The target was an archaeal nucleotidyltransferase domain-containing protein: MQIIRDTVINEARKEGVKVKDIILFGSRARGDYKEDSDWDLLIVVGSSPDRESVRRLQYRIYRALSRNRIYCDIIVVSEEYYVKYKNIVGTIAYYAHQEGKRVE

The starting binder was a nanobody: EVQLVESGGGLVQPGGSLRLSCAASGFTLSSYSNAWYRQAPGKGRELVAGITKDGSTAYADSVKGRFTISRDNAKNTLYLQMNSLRPEDTAVYYCAATKYKYIGYEYDYDYWGQGTLVTVSS

Predicted complex (target, then binder):
Amino acid sequence: MQIIRDTVINEARKEGVKVKDIILFGSRARGDYKEDSDWDLLIVVGSSPDRESVRRLQYRIYRALSRNRIYCDIIVVSEEYYVKYKNIVGTIAYYAHQEGKRVE
Amino acid sequence: EVQLVESGGGLVQPGGSLRLSCAASGFTLSSYSNAWYRQAPGKGRELVAGITKDGSTAYADSVKGRFTISRDNAKNTLYLQMNSLRPEDTAVYYCAATKYKYIGYEYDYDYWGQGTLVTVSS
């Protein structure tokens, strides 16, 4: 958890992006250890960065975590997107909101 | 080679119905989460409806109860049934696919179609 938070904050700072929240979720986040776990990391940002900046940040975080053998899907969304979709079933925002654990 | 090709757009009167199709080639649609987005002139692209890998569906509030997303895995084709159409539904409609297991995030789709125009006008 600490390494995840530190990595996300450090990489976001390099891209000039303000992190509002870090949410770890996925089917395995509830302590289910059956086979390969899929972890999802939703990063809520306070700015509205362009698409290329979002993709670059996602890639940087993925690489930095993988160097520490932490493998998760990295999704960066704006705070506006998160608020808009957190109650719509099927969206990433919904599942992060319902099942996620804040990385503090 | 991967392609998504939309069809079925056209001119329709308010209150009418239209069915959009999105044929996928080069990959299996059901291995991805699939969505319909639309873009009206001068506006950003917005989610209309989505269906996840596991078959869960999502609908934007503006279309709920009027539109139905479905997928025919044997034909590798995504559909959008649009009923009770309104002038506000006028837009270019795009299908999209993401390997991510959820829908709704506009920046992280792997594949997009070229779009099909729907015009709702009297």

The site included a target strand (Ile75 to Ser78), helices bearing Arg51, Val54, Tyr81 and Ile92, and loops around Ala29 and Gly90. The nanobody engaged it mainly through CDR3, to which residues 99 to 110 below belong (numbering is sequential along each chain). All structures and outcomes were computed predictions, untested by experiment. Each variant was made from, and compared with, the best design so far, called the template.

I103P/G104T replaced Ile103, whose backbone hydrogen-bonded to target Gly90 and Ile92, and Gly104, whose backbone bonded to Tyr81. Affinity was estimated to be lower than the template's. No reliable pose emerged. Proline lacks a backbone NH and may have disrupted the pairing, although neither replacement was isolated.

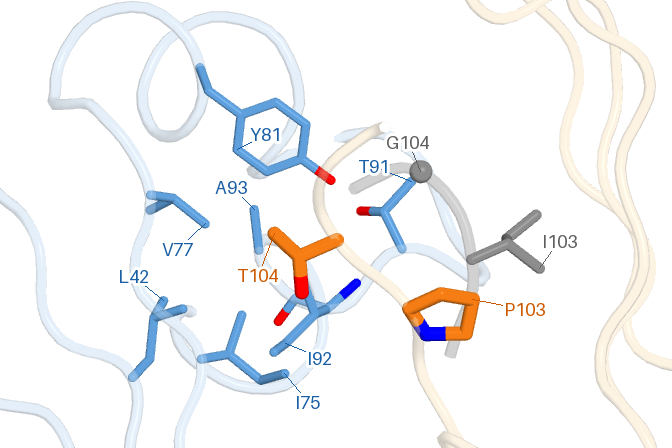
I103P/G104T laid onto the template's pose, with old side chains gray, new ones orange and target residues, including Tyr81, Thr91 and Ile92, blue. The close-ups each come from a single predicted structure, whose polar contacts are dashed; the text follows the consensus of the predictions, so the two can differ.

G104P changed only the glycine that bonded to target Tyr81. Binding was predicted to improve, and this variant became the template. Pro104 rested against target Ile92, and its ring may also have stiffened the loop in a suitable shape.

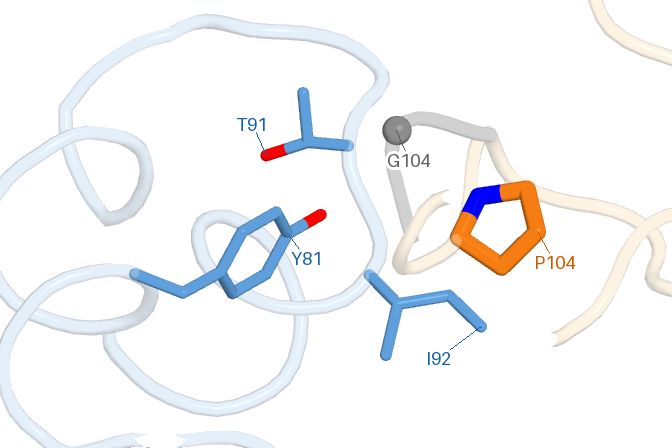
G104P with target Tyr81, Thr91 and Ile92.

Y105D/Y107P replaced Tyr105, which lay against target Val77 and Tyr81, and Tyr107, which touched Asp50, Arg51 and Val54. The result was a large predicted affinity gain, and both replacements were kept. Asp105 retained the packing and hydrogen-bonded to the side chain and backbone of target Ser78. Pro107 touched Arg51 and Val54, while Arg51 gained bonds to the backbones of binder Pro107 and Tyr109 and a salt bridge with Asp110. This polar network plausibly explained the pair's effect.

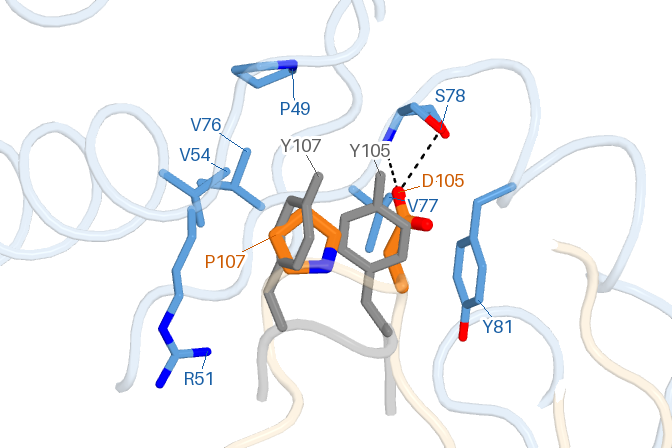
Y105D/Y107P with target Arg51, Val54, Val77, Ser78 and Tyr81.

I103V shortened the isoleucine that lay against target Gly90 and Thr91. Estimated affinity fell far below the template's. Val103 kept the same packing partners and backbone bonds, so the contacts did not explain the loss.

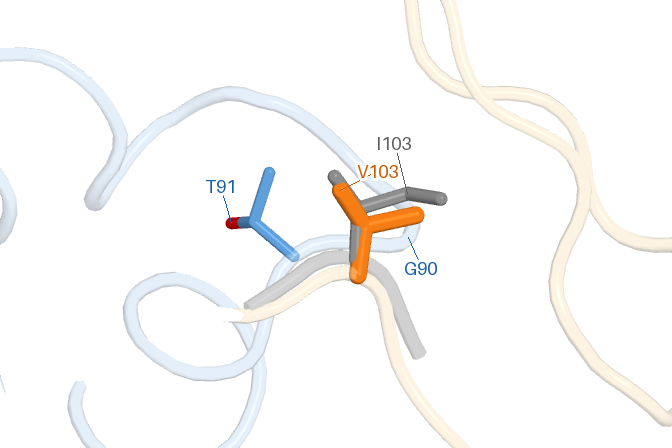
I103V with target Gly90 and Thr91.

P107N/D110G removed the proline on target Arg51 and Val54 and the aspartate paired with Arg51 and Arg55. Binding was expected to be severely compromised. Asn107 bonded to the backbone of target Pro49 and touched Arg51 without bonding to it, while Gly110 made no lasting contact. Together they probably loosened the hold on Arg51.

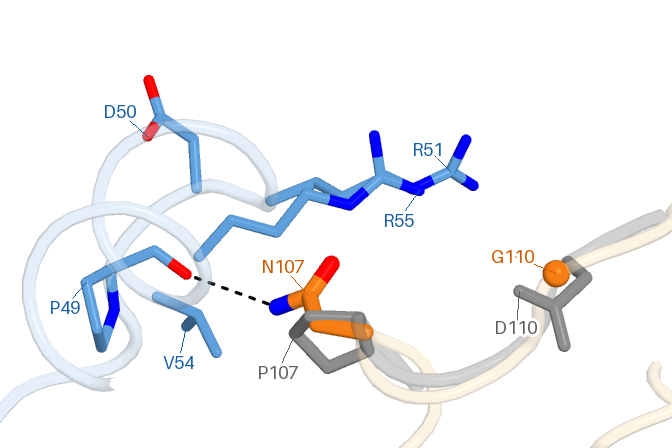
P107N/D110G with target Pro49, Arg51, Val54 and Arg55.

D110G alone removed the carboxylate that paired with those two target arginines. It brought a predicted affinity loss. Gly110 only grazed Arg51, suggesting that the charge mattered, and the greater loss in the preceding variant implied an additional cost from P107N.

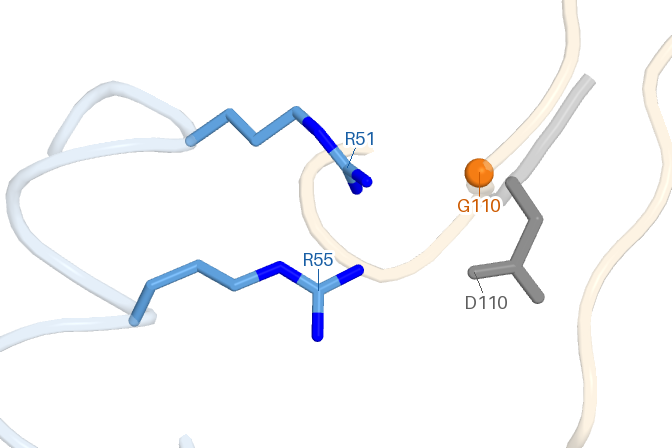
D110G with target Arg51 and Arg55.

K101I/D108W replaced Lys101, whose backbone paired with target Ala29, and Asp108, which hydrogen-bonded to Gln58. Affinity was estimated to be much lower than the template's. The binder shifted, with Ile101 pairing with target Gly90, Trp108 lying on Ile75 and the salt bridge to Arg51 gone. Either replacement could have caused the move.

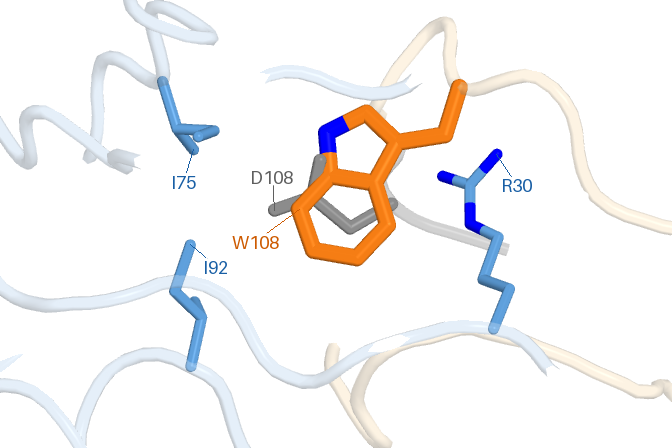
D108W with target Arg30, Ile75 and Ile92, the old binder laid onto the new pose.

P104V exchanged a proline that now only brushed target Tyr81 and Ile92. Modelled binding was badly impaired. Val104 touched Ile92 and bonded to Tyr81 through its backbone, but binder Pro107 lost its bond to Arg51 and Tyr100 left Ile92. Proline's value therefore seemed to lie in shaping the loop.

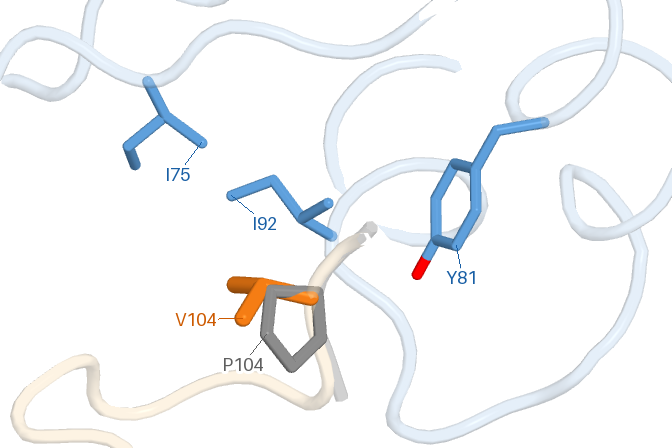
P104V with target Ile75, Tyr81 and Ile92.

D108L replaced the aspartate bonded to target Gln58. Predicted affinity rose, and the variant became the template. Leu108 settled against target Val54, while binder Tyr100 gained a hydrogen bond to Arg30, and Tyr102 and Pro104 gained packing on Thr91 and Ile92, respectively. A nonpolar side chain probably suited the valine's surroundings better than a charge, which is costly to strip of water.

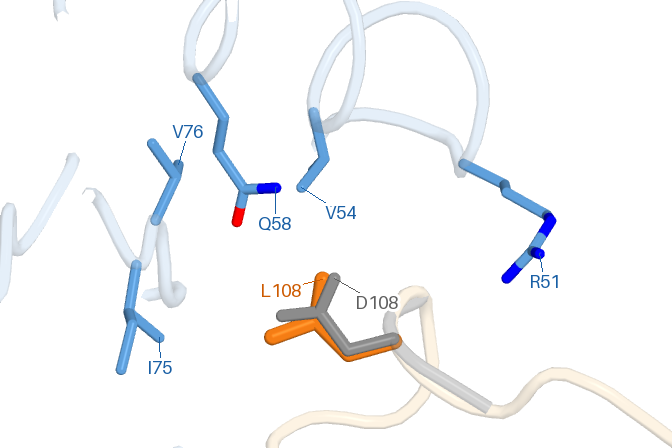
D108L with target Val54, Gln58 and Ile75.

Y102I removed a ring that contacted target Ala29, Thr91, Ile92 and Tyr95. Estimated affinity was far lower than the template's. The binder could not be placed with confidence, perhaps because a branched side chain could not fill the space of a flat ring.

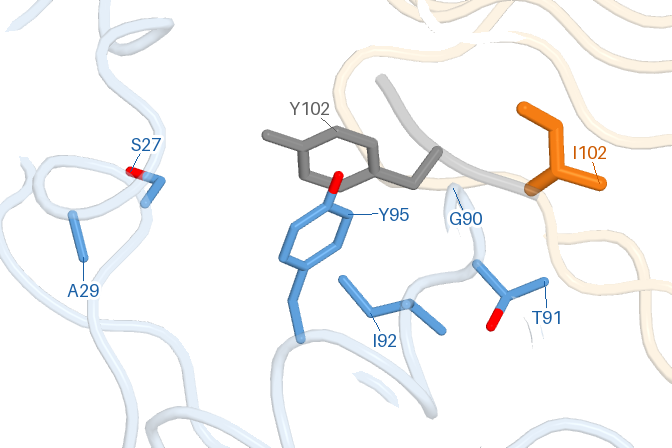
Y102I with target Ala29, Thr91, Ile92 and Tyr95.

K101E/I103V altered Lys101, backbone-paired with target Ala29, and Ile103, paired with Gly90 and Ile92. Binding was predicted to suffer greatly. No dependable pose was found. Since I103V had been costly alone, the effect of the charge reversal remained unknown.

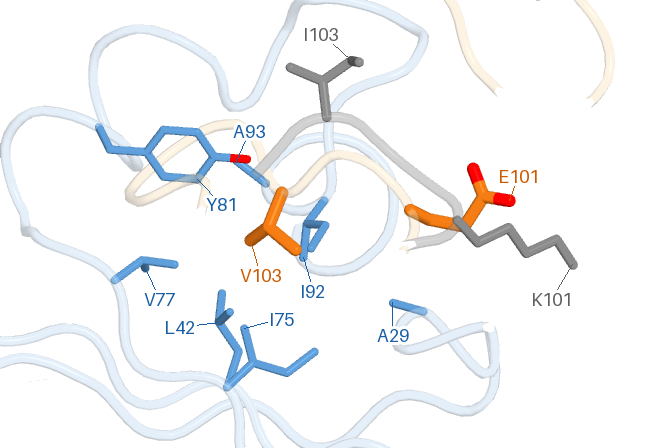
K101E/I103V laid onto the template's pose, with target Ala29, Tyr81 and Ile92.

Y109L replaced a tyrosine whose backbone bonded to target Arg51. Predicted affinity was about level, and the template was retained. Leu109 made the same bond, which presumably depended little on the side chain.

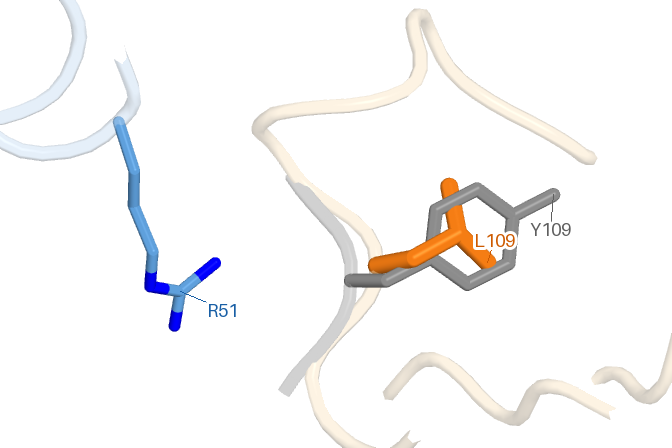
Y109L with target Arg51.

D110E lengthened the acid that formed a salt bridge with target Arg51. Affinity was estimated to be close to the template's, and aspartate stayed. Glu110 made only glancing contact with Arg51, so a nearby negative charge may have sufficed without a close pairing.

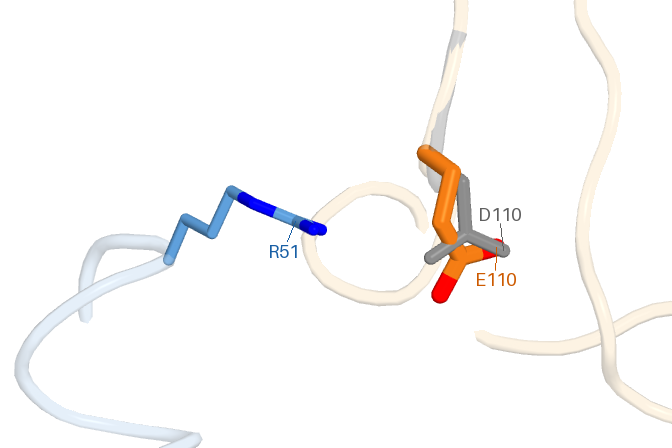
D110E with target Arg51.

D110W put tryptophan in place of the same partner of target Arg51. Binding was expected to weaken sharply. No convincing pose remained. As glycine had cost less in an earlier template, bulk probably compounded the loss of charge.

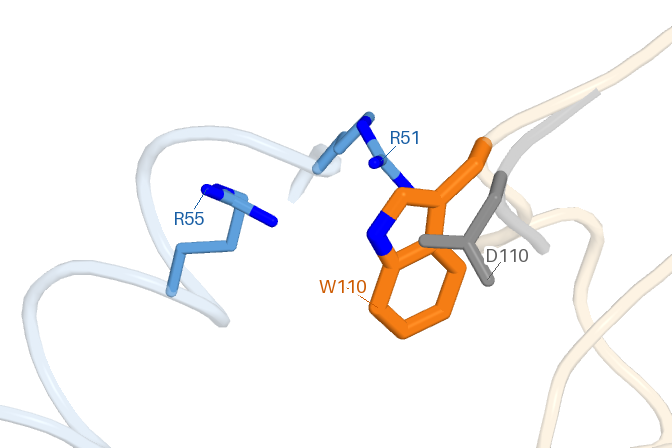
D110W laid onto the template's pose, with target Arg51 and Arg55.

K99Y/D110W replaced Lys99, which lay against target Asp32, along with the aspartate paired with Arg51. A large predicted affinity loss followed. The pose was again uncertain, and because D110W alone had done as much, little could be inferred about position 99.

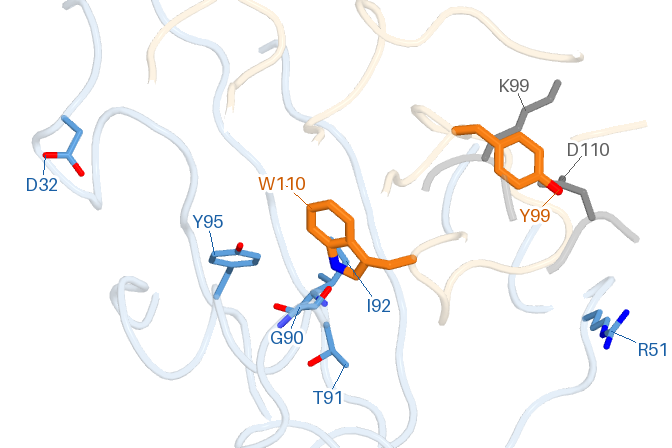
K99Y/D110W with target Asp32, Arg51 and Tyr95.

Y102H substituted a smaller ring for the one touching target Ala29, Thr91, Ile92 and Tyr95. Estimated affinity stayed near that of the template, which was kept. His102 held on to Ile92 and Tyr95, although the binder's bonds to Ala29 and Arg30 disappeared. Set beside Y102I, this suggested that a flat aromatic ring was the important feature.

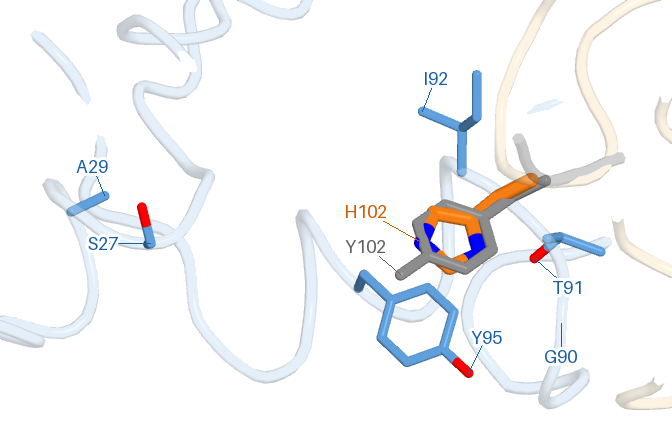
Y102H with target Ala29, Thr91, Ile92 and Tyr95.

Y100I/D105L replaced Tyr100, which contacted target Arg30, Ile75 and Ile92, and Asp105, which bonded to Ser78 and touched Val77 and Tyr81. Computed binding was severely weakened. No trustworthy pose resulted. Neither new side chain could form hydrogen bonds, a possible cause, but their effects could not be separated.

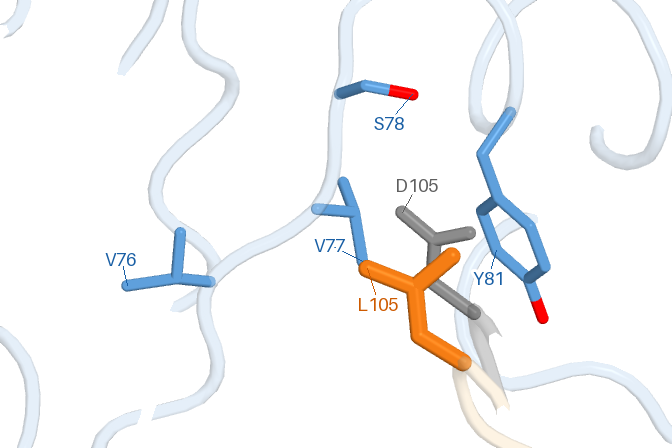
D105L with target Val76, Val77, Ser78 and Tyr81.

Y59L changed a tyrosine in the binder's CDR2 that scarcely reached target Ile88. Predicted affinity hardly moved, and the template stood. The leucine made equally faint contact, as might be expected at the edge of an interface.

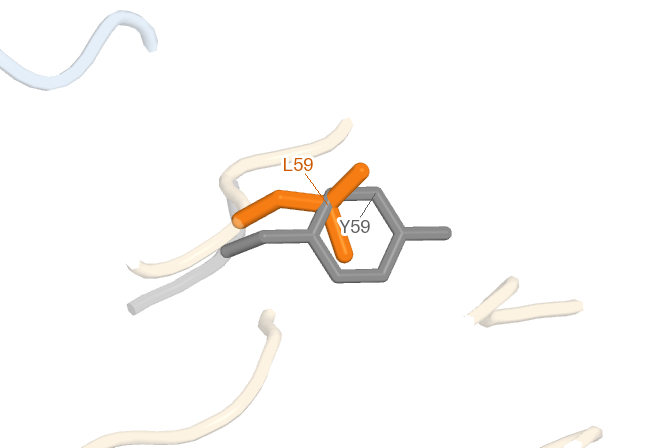
Y59L, with no target residue near enough to be drawn.

L108Q replaced the leucine resting on target Val54. Affinity was estimated to be lower than the template's. Gln108 hydrogen-bonded to target Gln58 and the Val76 backbone, but the binder lost its bond to Arg30 and its salt bridge with Arg51. As with aspartate here, polar bonds apparently counted for less than nonpolar packing.

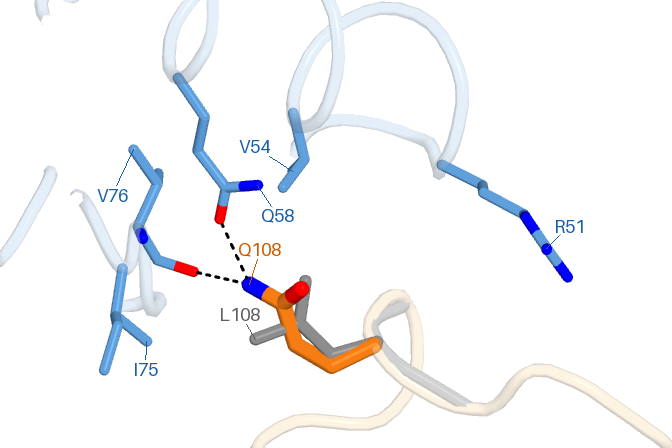
L108Q with target Arg51, Val54, Gln58 and Val76.

The best design, predicted to bind far better than the starting nanobody, carried G104P/Y105D/Y107P/D108L: EVQLVESGGGLVQPGGSLRLSCAASGFTLSSYSNAWYRQAPGKGRELVAGITKDGSTAYADSVKGRFTISRDNAKNTLYLQMNSLRPEDTAVYYCAATKYKYIPDEPLYDYWGQGTLVTVSS

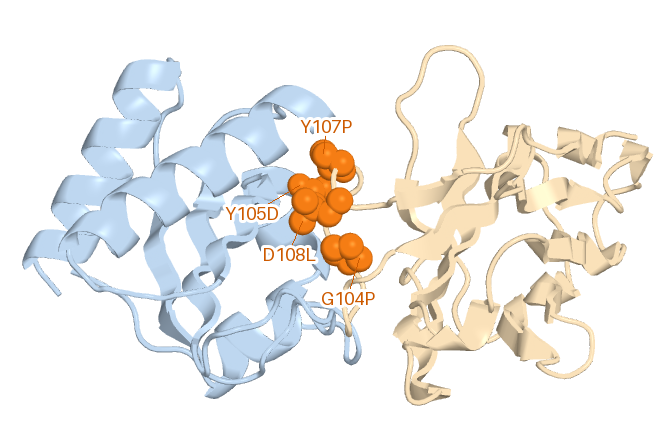
The final complex, with the target pale blue, the binder pale orange and the side chains that differ from the start as orange spheres.

The predictions favored a CDR3 that paired its backbone with target Gly90 and Ile92 while surrounding Arg51 with polar partners. On the binder, this meant an aromatic ring at 102 against target Ile92 and Tyr95, isoleucine at 103 and proline at 104. Aspartate at 105, bonded to target Ser78, and proline at 107, against Arg51 and Val54, were favored as a pair. Position 108 did best with leucine on target Val54, and 110 with an acid near Arg51, whereas 59 and 109 tolerated leucine.

The predictions disfavored isoleucine at 102, valine at 103 or 104, polar side chains at 108, and glycine or tryptophan at 110. Binder positions 99 to 101 also touched the target, but were changed only alongside others, so their preferences remained open.